Minibinder designs against tomato-genus (Solanum) Biogenesis of lysosome-related organelles complex 1 subunit 5

Target sequence: MWGTLCGWITQFSLGSLDDFTELESSIASTLEDFRRINIIDVSSLEDLVENFFKSYAEYDTLRSSKMTKESHEKALSDAQHRLDGAKLAHEKLDGSMEKLQATLEDVEKDLKALTSKKKKVAALINKYQEKLSKVKRMSP

Starting binder sequence: SNLSEEEKKRKRKELIKAVKEYLGDSKDARKVIKAMKKLAKAKENGGDIQKEFKKATKAIEKFNKKNPYKSAVLLAAYIQFIALLQ

Nothing here rests on binding experiments; every structure and every effect was predicted.

Design 1. Q86L replaced the binder's C-terminal residue, a glutamine that lay against target I37. Predicted affinity increased, and this became the parent sequence. The leucine reached target F34, I37, I39 and I40, and binder I79 picked up target T30. The binder also shifted, losing its contacts with target L93, M97 and L100. A nonpolar side chain probably suited the hydrophobic cluster around I37 well enough to outweigh those losses.

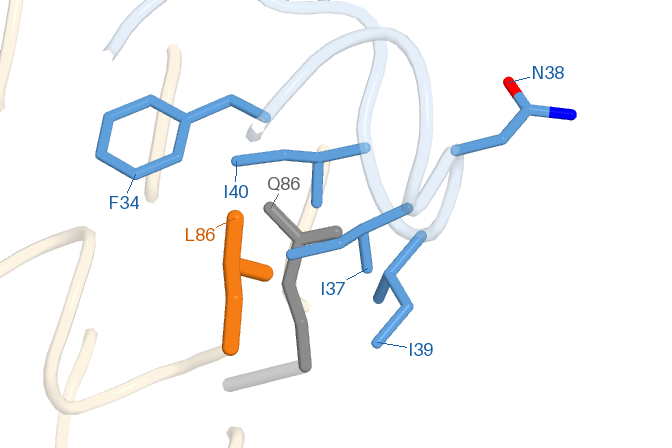
Q86L near target F34, I37, I39 and I40, with the old side chain in gray, the new one in orange and target residues in blue. Each close-up shows one of several predicted models, with close polar atoms joined by dashes; some don't hold up in repeat predictions, and the text doesn't count them.

Design 2. I82E put an acidic residue into binder helix 4, where isoleucine had rested on target F34. Predicted affinity decreased sharply, and the parent was kept. The variant could not be placed reliably on the target, so its contacts were unknown. Burying a charge against an aromatic ring was probably costly.

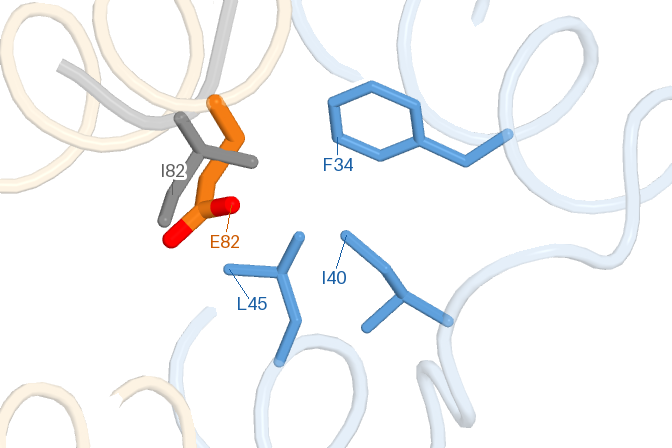
I82E beside target F34, I40 and L45.

Design 3. I79W enlarged a helix 4 residue that sat among target I27, T30, F34 and L45. The result was a large decrease in predicted affinity, and the replacement was dropped. No trustworthy binding arrangement emerged. Isoleucine was already closely surrounded, and the rigid indole may have had too little room.

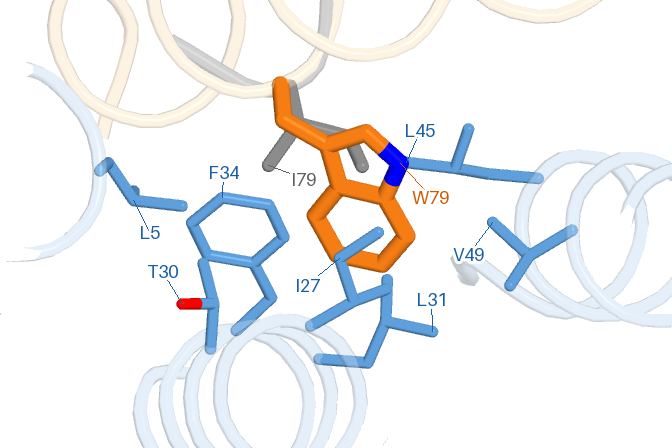
I79W laid onto the earlier design's pose, among target I27, T30, F34 and L45.

Design 4. Q50M+F53Y changed binder helix 3. Q50 had touched target D41 and hydrogen-bonded to its backbone, while F53 had lain against target I40, V42 and L45. Predicted affinity decreased, so the parent stood. M50 touched target I40 and D41 without the hydrogen bond. Y53 gave up V42, met S44 and formed hydrogen bonds to the backbone of D41 and L45. The binder moved, and its I49 left target I40. The new polar contacts apparently did not repay the disruption, though either replacement could have been responsible.

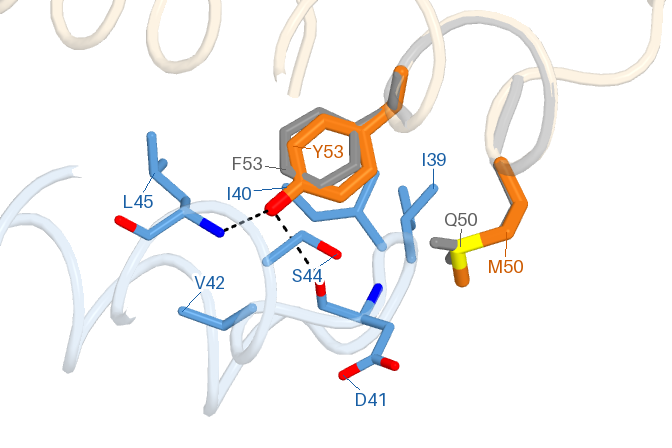
Q50M+F53Y near target I40, D41, V42, S44 and L45, with the old binder laid onto the new pose.

Design 5. A76P replaced a helix 4 alanine that only grazed target W8 and I9. Predicted affinity was essentially unchanged, and the parent was retained. Proline made fuller contact with both residues as the binder settled in a different position. Any benefit may have been offset by proline's tendency to distort helices.

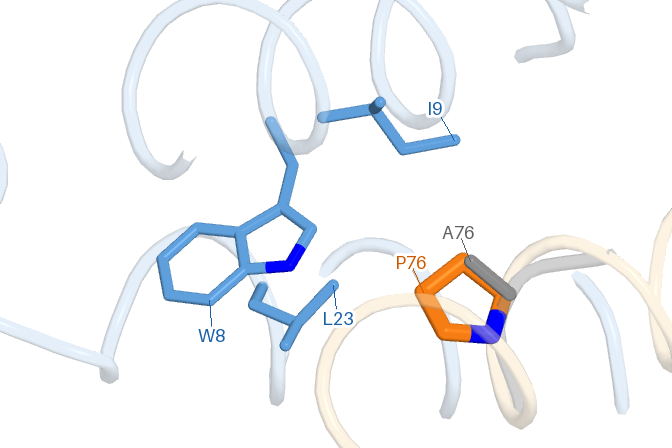
A76P near target W8, I9 and L23, with the old binder laid onto the new pose.

Design 6. Y69P+A76F altered helix 4 at Y69, which had no consistent contact with the target, and at A76, with its marginal contact with target W8 and I9. Predicted affinity increased greatly, making this the new parent sequence. P69 stayed clear of the target, whereas F76 nestled among target W8, I9, F12, L23, I27 and F52. Binder K11, A77 and I79 gained target M1, L5 and W8, respectively, although I79 lost T30. The phenyl ring likely filled a hydrophobic pocket that alanine had left mostly empty. An effect of P69 on the binder's own structure could not be excluded.

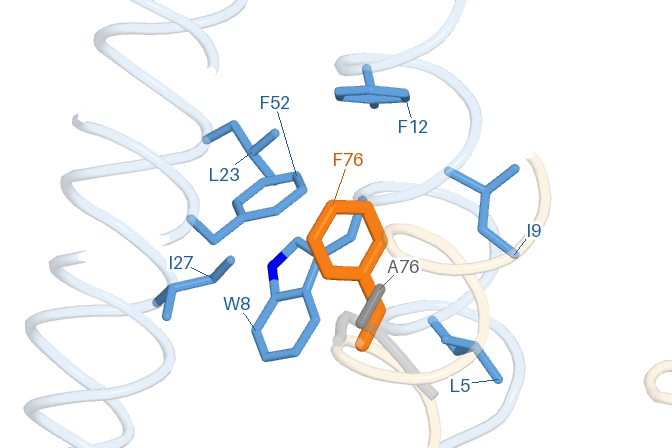
A76F among target W8, I9, F12, L23, I27 and F52.

Design 7. E61I replaced a helix 3 glutamate that leaned on target L48. There was a steep decrease in predicted affinity, and the parent was kept. Isoleucine still touched L48, so the contacts did not explain the result. Its β-branched shape may have suited this helical position poorly.

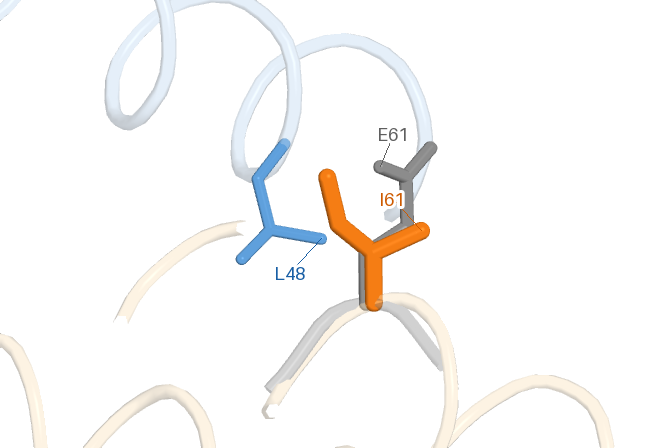
E61I beside target L48, with the old binder laid onto the new pose.

Design 8. F53L+F76L exchanged binder phenylalanines for leucines. F53 had covered target I40, V42 and L45, and F76 had occupied the pocket of target W8, I9, F12, L23, I27 and F52. Predicted affinity decreased substantially, and neither replacement was kept. L53 merely brushed the target around I40 to S44, and L76 retained only I9 and I27. The binder shifted, making some new helix 4 contacts but losing those of its K11 and L15 with target M1 and W2. Leucine seemed too small at both sites, though their shares of the loss could not be separated.

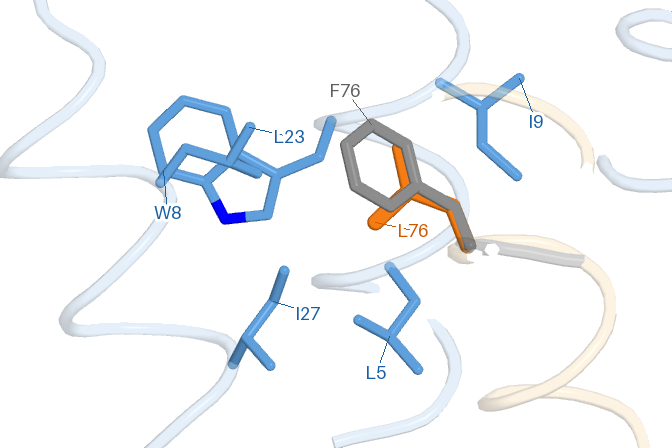
F76L near target W8, I9, L23 and I27, with the old binder laid onto the new pose.

Design 9. A72D introduced a charge in helix 4, where alanine touched target F12 and F52. Predicted affinity held about level, and the parent stayed in place. Aspartate kept both contacts. Its carboxylate may have remained exposed to water at the edge of the aromatic patch, which would explain the tolerance.

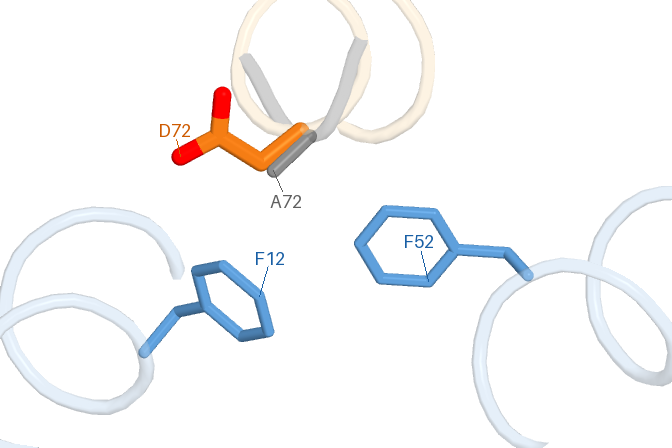
A72D beside target F12 and F52.

Design 10. L15M+F53M placed methionines in helix 1, where L15 contacted target W2, and in helix 3, where F53 contacted target I40, V42 and L45. A large decrease in predicted affinity followed, and the pair was discarded. M15 had no lasting target contact, and M53 held only I40. Binder S71 and I79 gained contacts, but I49 lost target I40 and F76 lost target I9 and F12. The flexible methionines may have seated the binder less firmly, with the damage from each unresolved.

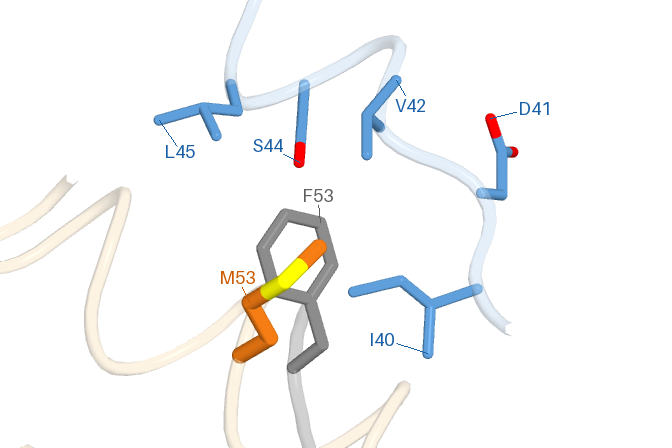
F53M near target I40, V42 and L45.

Design 11. L3D+V73F changed L3, in the binder's N-terminal loop and by then without a stable target contact, and V73, which touched target I9 from helix 4. Predicted affinity increased, and the design became the parent sequence. D3 likewise stayed off the target. F73 kept I9 and extended to target L5 and L93, while binder L15 gained target M1. The larger ring probably helped by spanning hydrophobic residues on separate target helices, although it was not tested apart from L3D.

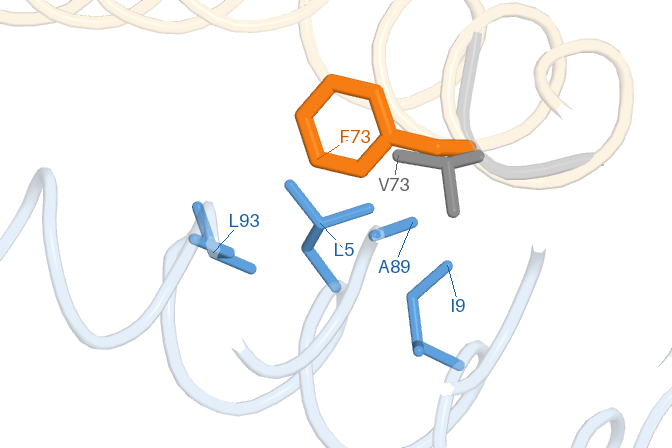
V73F near target L5, I9 and L93, with the old binder laid onto the new pose.

Design 12. E14I+F53L replaced E14, a helix 1 residue that skimmed target M1 and W2, and F53, which sat on target I40, V42 and L45. Predicted affinity decreased markedly, leaving the parent unchanged. I14 made firmer contact with W2, but L53 reached only I40. Binder T57 and Q80 gained contacts, while L15, A18 and I79 lost target M1, W2 and L45, respectively. As in designs 8 and 10, removing the ring at 53 accompanied a large loss, which suggested that it mattered, although a second replacement was present each time.

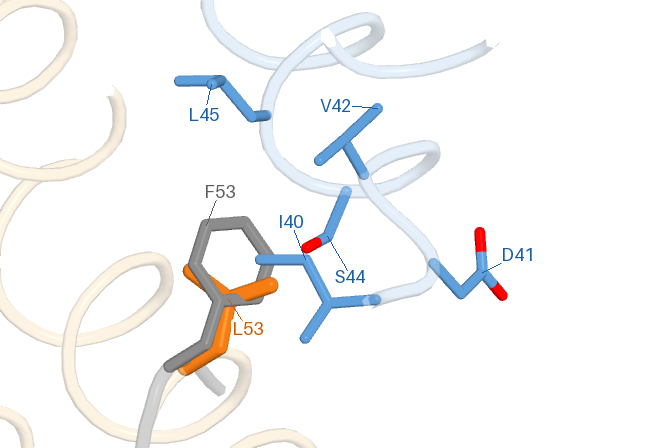
F53L near target I40, V42 and L45.

Design 13. I82L swapped the helix 4 isoleucine on target F34 for its isomer. Predicted affinity decreased, and I82 was retained. Leucine still touched F34 and binder I79 regained target T30, but binder L86 lost target I37. The different branching may have disturbed the binder's nearby C-terminus. Taken with design 2, this suggested that position 82 was sensitive to shape as well as polarity.

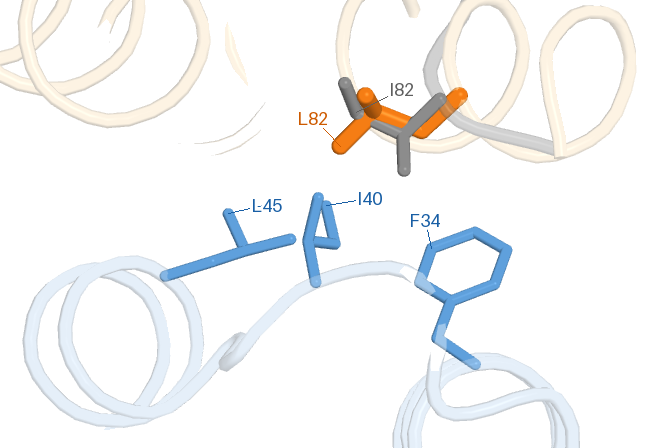
I82L beside target F34, I40 and L45.

Design 14. E61Q removed the charge from the helix 3 glutamate next to target L48. No appreciable change in predicted affinity resulted, so the parent was kept. Glutamine preserved the L48 contact. The charge therefore seemed dispensable, and the contrast with E61I pointed to a preference for a long polar side chain without β-branching.

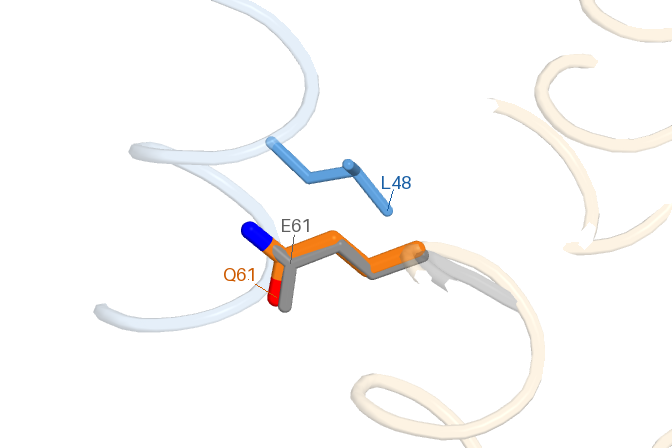
E61Q beside target L48.

Design 15. Q50D+F76L shortened Q50, the helix 3 residue hydrogen-bonded to the backbone of target D41, and replaced F76, which contacted target W8, I9, F12, L23, I27 and F52. Predicted affinity decreased heavily, and both replacements were dropped. D50 kept a hydrogen bond to that backbone and touched target I40, while L76 again reached only I9 and I27. Binder I49 moved from target I40 to I39, and binder K11 and L15 lost target M1. An underfilled pocket was a likely cause, but placing an acid near target D41 may also have contributed.

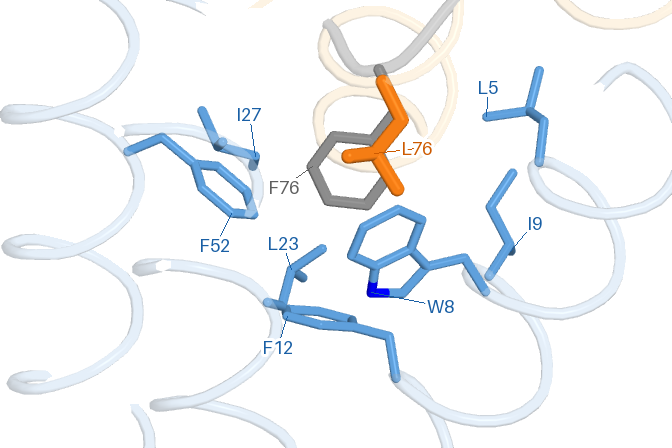
F76L among target W8, I9, F12, L23, I27 and F52.

Design 16. A18V+F76W enlarged both A18, which touched target W2 from helix 1, and F76, in the pocket bounded by target W8, I9, F12, L23, I27 and F52. The decrease in predicted affinity was large, and the parent stood. V18 made only glancing contact with W2. W76 touched target L5, W8 and L23 but missed I9, F12, I27 and F52, and neighboring binder residues A77 and I79 lost target L5 and W8, respectively. Tryptophan was probably too bulky to sit where phenylalanine had, though A18V may have shared the blame.

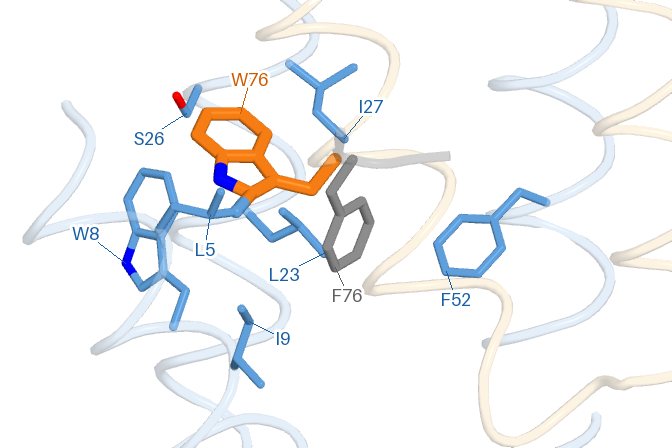
F76W near target L5, W8, I9, L23, I27 and F52.

The best sequence overall was design 11, which carried L3D+Y69P+V73F+A76F+Q86L. Its predicted affinity was far higher than that of the starting binder, and its interface was modelled with confidence.

Final binder sequence: SNDSEEEKKRKRKELIKAVKEYLGDSKDARKVIKAMKKLAKAKENGGDIQKEFKKATKAIEKFNKKNPPKSAFLLFAYIQFIALLL

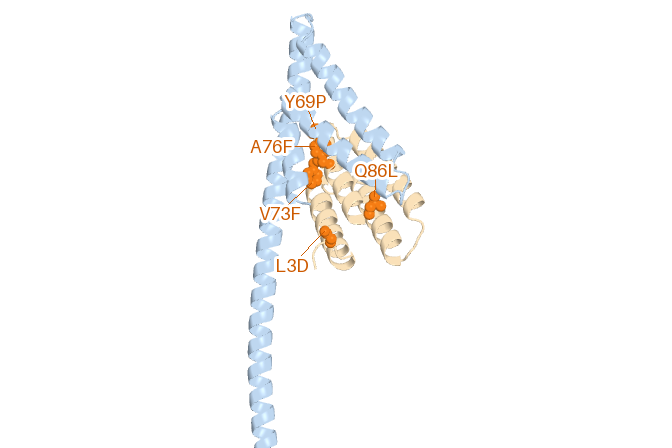
The final complex, with the target in pale blue, the binder in pale orange and side chains that differ from the start as orange spheres.

The predictions favored a largely hydrophobic interface carried by binder helix 4. Phenylalanine fitted best at 76, in the pocket of target W8, I9, F12, L23, I27 and F52, with a second phenylalanine at 73 spanning target L5, I9 and L93. Binder L75 lay against target L48, V49 and F52, although it was never varied. Around target F34, the preferred residues were isoleucine at 79 and 82, and leucine at 86, which also reached target I37, I39 and I40. In helix 3, the favored designs kept F53 on target I40, V42 and L45, and Q50 bonded to the backbone of target D41. In helix 1, they kept L15 and A18 against target W2.

Position 72 tolerated aspartate and position 61 tolerated glutamine, with no predicted gain. The single replacements to avoid were glutamate or leucine at 82, tryptophan at 79 and isoleucine at 61. On the less direct evidence of paired replacements, the predictions also disfavored leucine or tryptophan at 76 and leucine, methionine or tyrosine at 53. Overall, they favored nonpolar side chains matched to each site in size and shape over added bulk or hydrophobicity alone.